Side-chain swaps in a minibinder against an archease domain protein

The target is an archease domain-containing protein from unclassified Candidatus Omnitrophota. Its site combines a tyrosine-rich helix, which also carries acidic side chains, with neighbouring strands and loops.

Target sequence: MKRYEQFPHTADIGVRAFGRDLKELFENAAFAMFDVIADLEGLKSSIEEKFELKAESYEELLVAWLDELLYNFYTKQIIFSEFKVDEIAENRIKARAFGRSVGANRNRLKTEIKAATYHNLEIKKKDSGYEVEIVFDV

Starting binder, 71 residues: HLTEEEHAAIHAKKIILQFGEDNGIDPDAFFAAMVRKHGGGSEDALYRRVRAYPGEAFYALLRELLAELRQ

In silico complex, binder last:
């Protein structure tokens, strides 16, 4: 099953992420966001960041997760390329992200993302797992 | 149901507060300083200004204020 696909949306970027369970959905949503931001092919991780976040719903938790990764990208200059969700419940997530300093990898940068948005955000349960459409403000 | 403008404002404020806290400055004080420096004293003017910026430029404004406060 593919991790995500891009879909047309006005001047912003939309991705449709997939997962067999919610852990994989959140991992693949994060991967999709960073694949928009940078060329991730062949990028070897040397940095690990840990995350523990709370929210009121799975959709709010997803936005919180993506926004926190994005915050770390801008403030710590880390291109994340691998993600592992260790725990997930409706109100909390515990996860790790793995990446490498922008530094010498600045030429990999493609698109700036300002934020994940709530535009029509709904995690849908399907027979084969979960999917979600995410619109990024660029 | 929030508009895109309202959501963007909430998101911008969250980042400003978090950046202040992460850098050892009272979050409310850091936000007030951002409003003064980049909004001319108006939250709405601040939000309009930062929304027009690409992602990297917004964070540059945060770093600029931080450096100024540490002088």
């Amino acid at each position: 099953m593919k991790r995500y696909e891009q879909f047309p949306h006005t001047a912003d970027i939309g991705v449709r992420a997939f997962g067999r369970d919610l852990k994989e959905l959140f991992e693949n949503a994060a991967f999709a966001m960073f694949d928009v931001i940078a060329d991730l092919e062949g990028l070897k991780s040397s940095i690990e960041e840990k995350f523990e976040l709370k929210a009121e719903s799975y959709e709010e938790l997803l936005v919180a997760w993506l926004d926190e990764l994005l915050y770390n990208f801008y403030t710590k200059q880390i291109i994340f390329s691998e993600f592992k969700v260790d725990e997930i419940a409706e109100n909390r997530i515990k996860a790790r992200a793995f990446g490498r300093s922008v530094g010498a990898n600045r030429n990999r940068l493609k698109t700036e993302i300002k934020a994940a948005t709530y535009h029509n955000l709904e995690i849908k349960k399907k027979d084969s797992g979960y999917e979600v459409e995410i619109v990024f403000d660029v | 149901h929030l508009t895109e403008e309202e959501h963007a404002a909430i998101h911008a404020k969250k980042i400003i507060l978090q950046f202040g806290e992460d850098n050892g400055i009272d979050p409310d004080a850091f936000f007030a300083a951002m409003v003064r420096k980049h909004g001319g004293g108006s939250e709405d003017a601040l939000y309009r200004r930062v929304r027009a910026y690409p992602g990297e430029a917004f964070y540059a404004l945060l770093r600029e204020l931080l450096a100024e406060l540490r002088q």

All structures and binding effects here are computed, and none is an experimental measurement. Swaps are always in the binder, each made on the best design so far, called the current lead.

The first candidate is Y59I. Tyr59, on binder helix 4, rests against the target's Tyr71, Tyr74 and Thr75. In a word, the prediction for Y59I is worse, and by a wide margin. No reliable bound arrangement emerges, perhaps because isoleucine cannot cover this patch as a ring does.

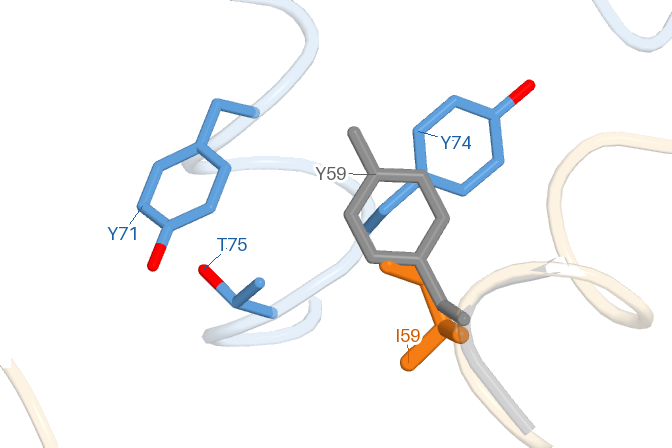
Y59I beside target Tyr71, Tyr74 and Thr75, with the old side chain gray, the new one orange and target residues blue. Throughout, dashed lines are the polar contacts of just the one model drawn; some don't hold up in repeat predictions, and the text doesn't count them.

Next is A52D+P54Y+Y59S. Ala52 grazes target Lys114, Pro54 grazes Glu112 and Lys114, and Tyr59 covers the tyrosine patch. With these swaps in place, the binder is predicted to fall far short of the current lead. Its placement is uncertain. Losing the ring may be enough to explain this, though the swaps are not separated.

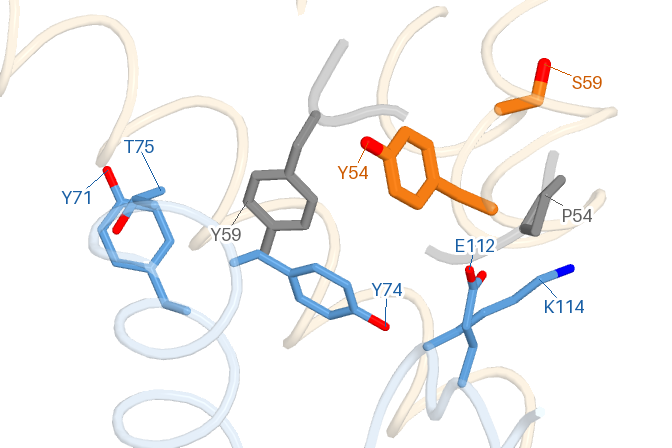
Y59S and P54Y overlaid on the earlier pose, near target Tyr71, Tyr74, Thr75, Glu112 and Lys114.

H7M+R51E+Y59S replaces Tyr59 along with His7, which leans on target Tyr118, and Arg51, which has a backbone hydrogen bond to target Lys114. For this variant, binding is expected to drop sharply. The model settles on no pose, and the missing tyrosine is again one suspect.

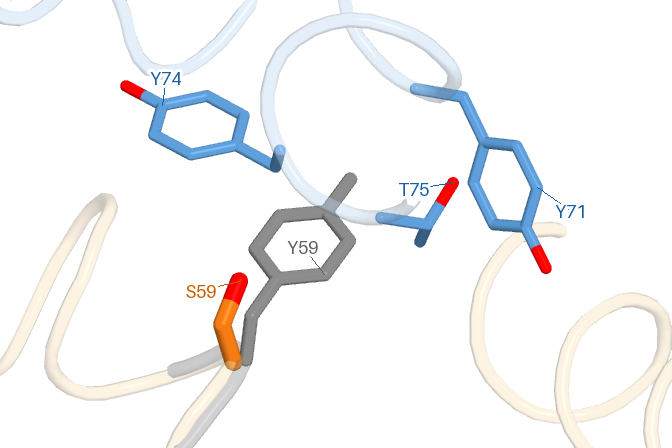
Y59S overlaid on the earlier pose, with target Tyr71, Tyr74 and Thr75.

R51N+Y53M+G55P changes residues that make backbone hydrogen bonds: Arg51 and Tyr53 to target Lys114, and Gly55 to target Glu112. The binder bearing them is predicted to stick far less well than the current lead. Without a dependable structure, no single swap can be blamed.

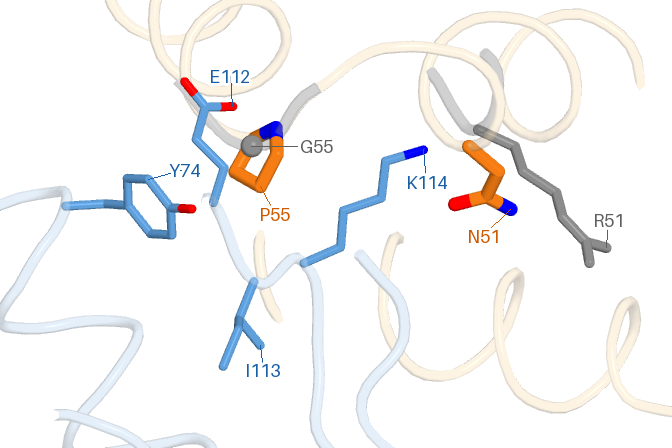
G55P and R51N overlaid on the earlier pose, near target Tyr74, Glu112 and Lys114.

H11N+F19S+E56D alters His11, hydrogen-bonded to target Asp67, Phe19, which meets target Tyr71 and Thr75, and Glu56, which lies against target Tyr74. Set against the current lead, its computed binding is far inferior. No clear pose results, possibly because several contacts are disturbed together.

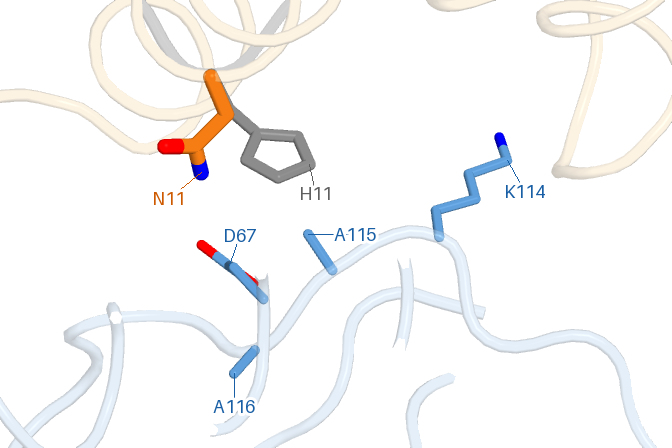
H11N overlaid on the earlier pose, near target Asp67, Lys114 and Ala115.

F19I stands alone, on helix 1, where Phe19 touches target Thr75 and makes a backbone hydrogen bond to Tyr71. The one-word summary of this prediction is worse. The binder cannot be placed reliably, so it is only an inference that a flat ring fits here better than a branched chain.

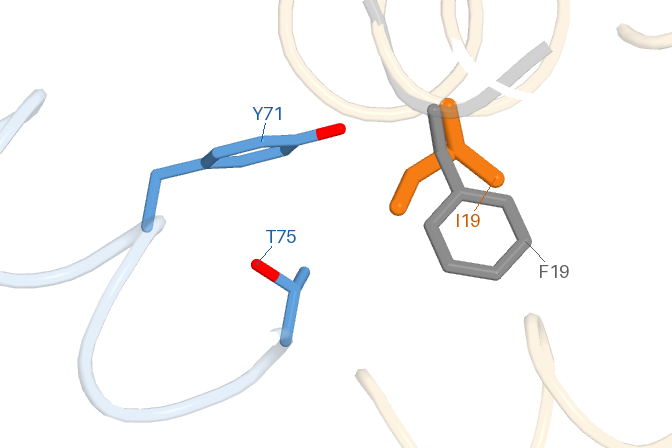
F19I beside target Tyr71 and Thr75.

E4R reverses a charge early in helix 1, where Glu4 only brushes target His119. With E4R in place, the modelled binder far outbinds the starting design and becomes the current lead. Arg4 forms salt bridges with target Asp12 and Asp137, and binder Arg51 gains one with Asp137. A long cation likely suits an acidic pair that would repel glutamate.

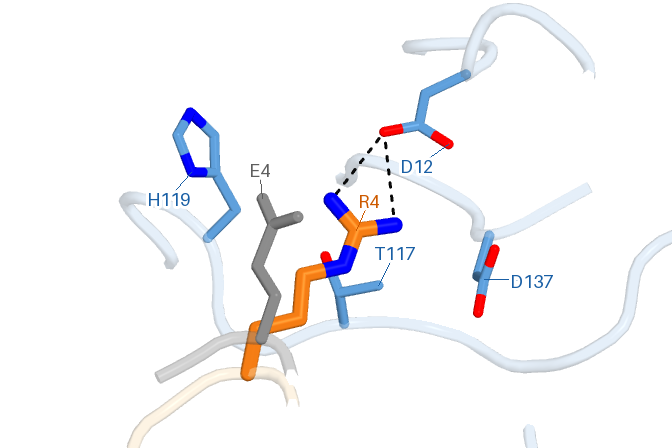
E4R with target Asp12, Thr117, His119 and Asp137.

R4D puts an acid in place of the arginine bridging target Asp12 and Asp137. Once this swap is made, binding is expected to decrease greatly. Asp4 holds no lasting contact, which supports the idea that this position needs positive charge.

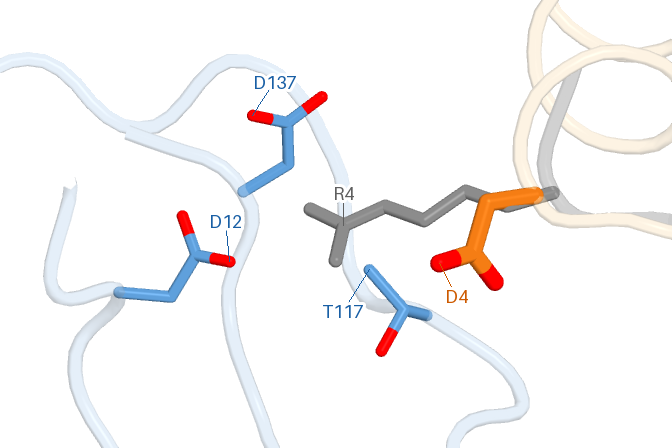
R4D with target Asp12, Thr117 and Asp137.

H7Y+G55L+Y59M changes His7 at target Tyr118, Gly55 at target Glu112, and Tyr59 on the tyrosine patch. This binder is predicted to hold on far more weakly than the current lead. It has no trustworthy pose. Methionine may be a poor substitute for the ring, but the other swaps could contribute.

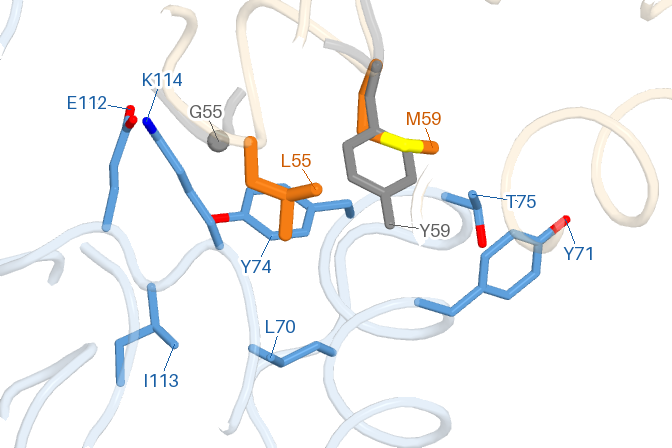
G55L and Y59M overlaid on the earlier pose, near target Tyr71, Tyr74, Thr75 and Glu112.

I15N+R51K+Y59K replaces Ile15 and Tyr59, both against target Tyr71, and Arg51, linked to target Lys114 and Asp137. Compared with the current lead, its predicted binding is much inferior. The complex is unresolved, plausibly because polar groups replace two side chains that covered an aromatic surface.

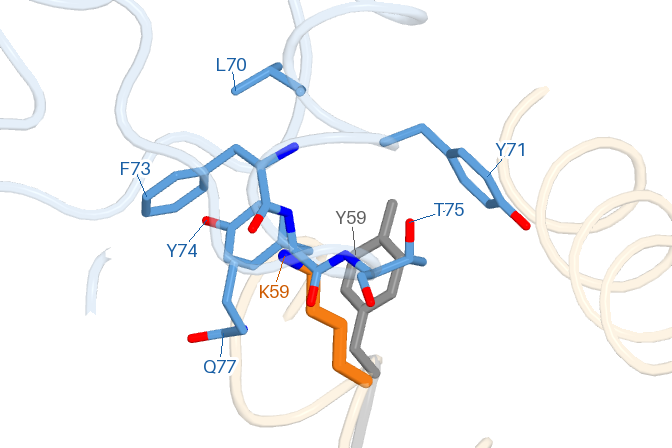
Y59K overlaid on the earlier pose, near target Tyr71, Tyr74 and Thr75.

D22H swaps Asp22 of helix 1, which hydrogen-bonds to target Tyr71. Put in a word, the prediction is worse. His22 keeps that bond, and both it and Phe19 press against Tyr71, but the hydrogen bonds from His11 to target Asp67 and from Phe19 to Tyr71 disappear. The bulkier ring may nudge the helix out of position.

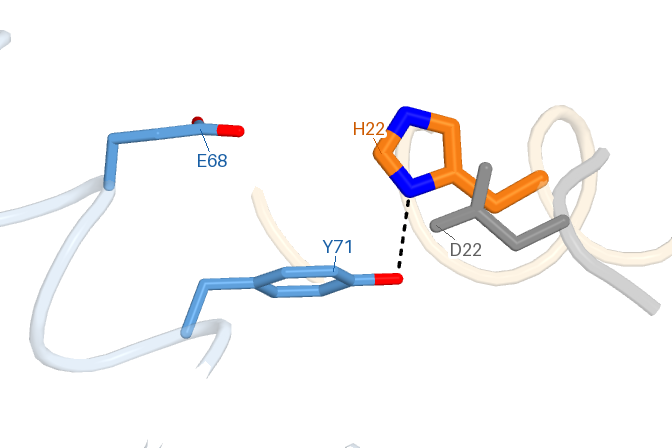
D22H beside target Glu68 and Tyr71.

A52F enlarges Ala52 of helix 3, which skims target Lys114. With A52F in place, the binder appears in the model to roughly match the current lead, and the swap is not kept. Phe52 also only skims Lys114, suggesting a peripheral position.

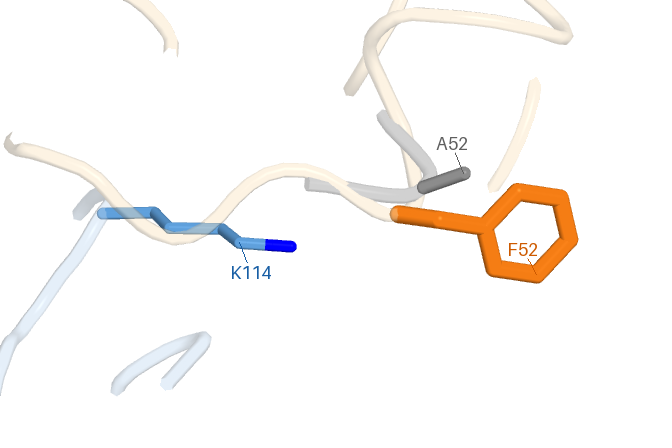
A52F beside target Lys114.

H7V+H11L+I15T runs along helix 1, where His7 meets target Tyr118, His11 meets Asp67 and Ala115, and Ile15 meets Tyr71. For this variant, binding is expected to fall steeply. Val7 touches target Thr117 and Tyr118, and Thr15 stays on Tyr71, while Leu11 leaves Asp67 for target Val63. Losing the polar contact at position 11 may matter, even though binder Lys14 gains a salt bridge to Asp67.

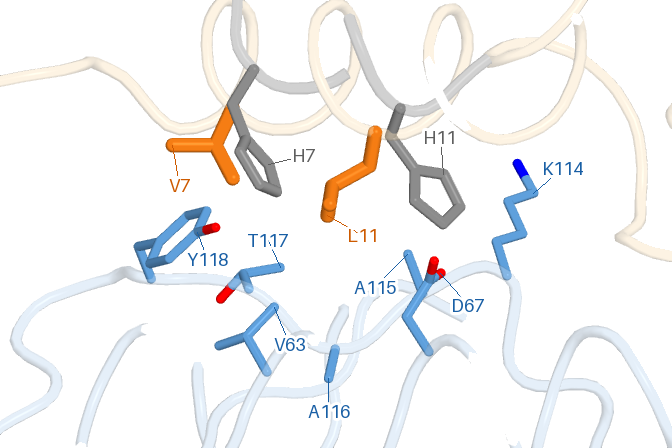
H11L and H7V near target Val63, Asp67, Thr117 and Tyr118.

D22M removes the carboxylate that hydrogen-bonds to target Tyr71. The binder bearing D22M is predicted to stick much worse than the current lead, and no credible pose is found. Since histidine keeps the bond and costs less, a small hydrogen-bonding side chain seems preferred.

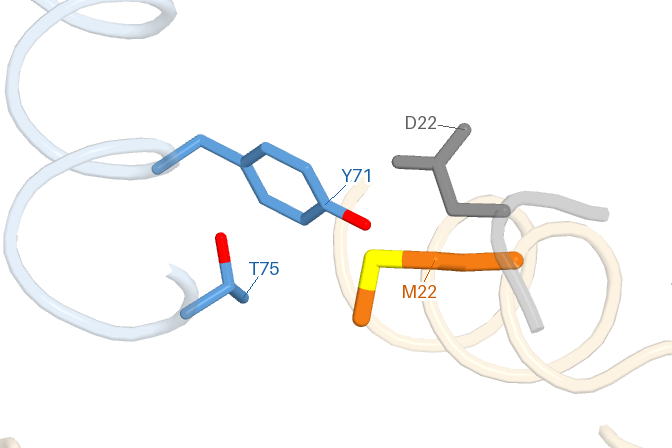
D22M beside target Tyr71 and Thr75.

Y59I returns, now alongside Arg4, again taking the ring off target Tyr71, Tyr74 and Thr75. Set against the current lead, its modelled binding is far inferior. This time there is a pose: Ile59 reaches only Tyr74, and binder Tyr53 loses its backbone bond to Lys114, although binder Arg63 gains a bond to the Thr75 backbone. Reduced coverage of the patch is the likely cost.

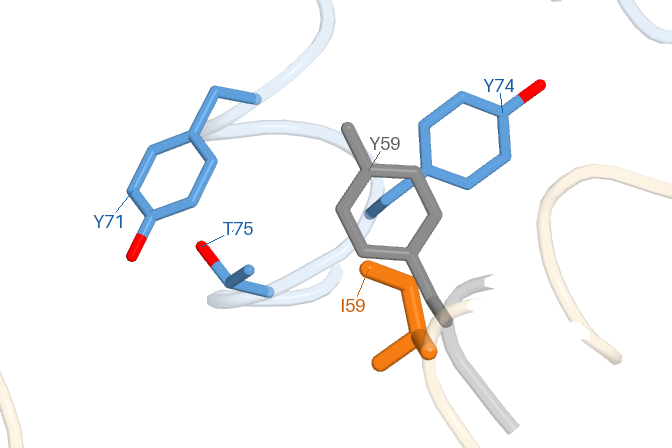
Y59I with target Tyr71, Tyr74 and Thr75.

H11R replaces the histidine that hydrogen-bonds to target Asp67 and rests on Ala115. The word for this prediction is better, and H11R joins E4R in the current lead. Arg11 forms a salt bridge with Asp67, bonds to the backbone of target Lys114 and still touches Ala115. The charge pair probably outweighs the loss of the bridge from binder Arg51 to Asp137.

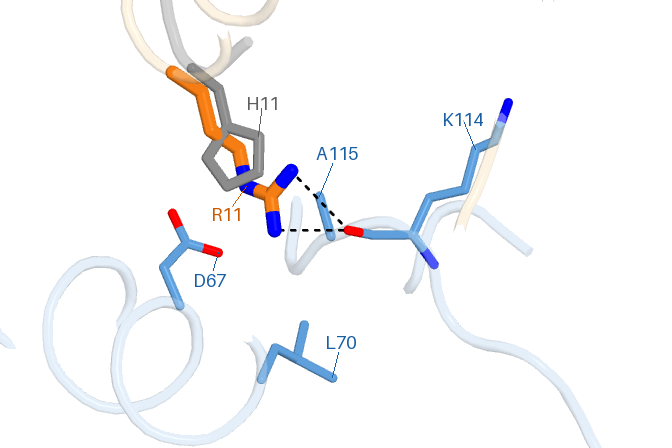
H11R with target Asp67, Lys114 and Ala115.

Y53M+G55P+E56M covers the start of helix 4 and the loop before it. In the current lead, Tyr53 has no persistent contact, Gly55 lightly touches target Tyr74, Glu112 and Lys114, and Glu56 lies on Tyr74. With these swaps in place, the binder is predicted to outbind the current lead, and all three are kept. Pro55 sits against Tyr74, Glu112 and Lys114. Met56 contacts target Phe73, Tyr74 and Glu112, with a backbone hydrogen bond to Glu112, while Met53 only grazes Lys114. Added nonpolar packing is a plausible cause, but the credit cannot be divided. Y53M and G55P fare badly in the earlier combination with R51N, so their surroundings seem to matter.

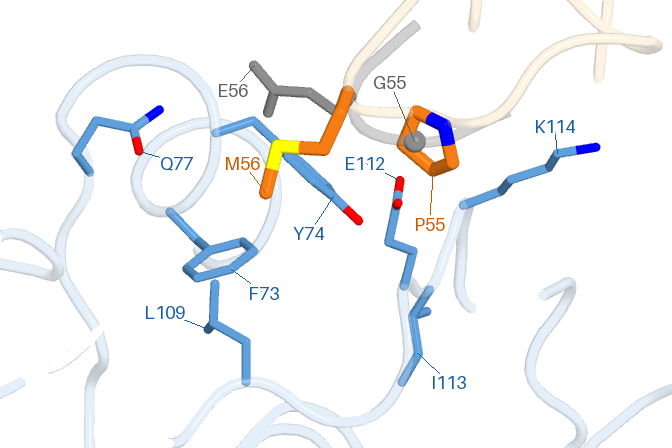
E56M and G55P near target Phe73, Tyr74, Glu112 and Lys114.

The best design overall carries E4R+H11R+Y53M+G55P+E56M. Its interface is modelled with confidence, and its predicted binding is far better than that of the start.

Final sequence: HLTREEHAAIRAKKIILQFGEDNGIDPDAFFAAMVRKHGGGSEDALYRRVRAMPPMAFYALLRELLAELRQ

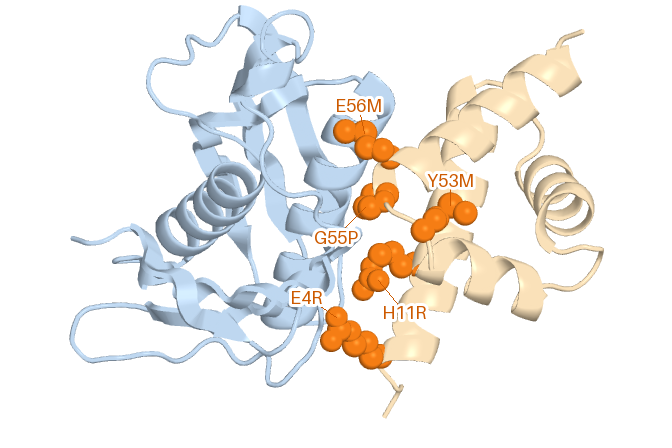
The final complex, with the target pale blue, the binder pale orange and side chains that differ from the start as orange spheres.

The predictions favor arginine at binder position 4, facing target Asp12 and Asp137, and at 11, facing Asp67. Around target Tyr71, Tyr74 and Thr75, they favor aromatic Tyr59 and Phe19 and the small hydrogen-bond acceptor Asp22. Pro55 and Met56 add packing near target Tyr74 and Glu112, though they are supported only as a group with Met53. Binder His7, Ile15, Gln18 and Arg51 also contribute contacts, but none is tested alone. The changes to avoid are an acid at position 4, a bulkier residue at 22, and loss of the ring at 19 or especially 59.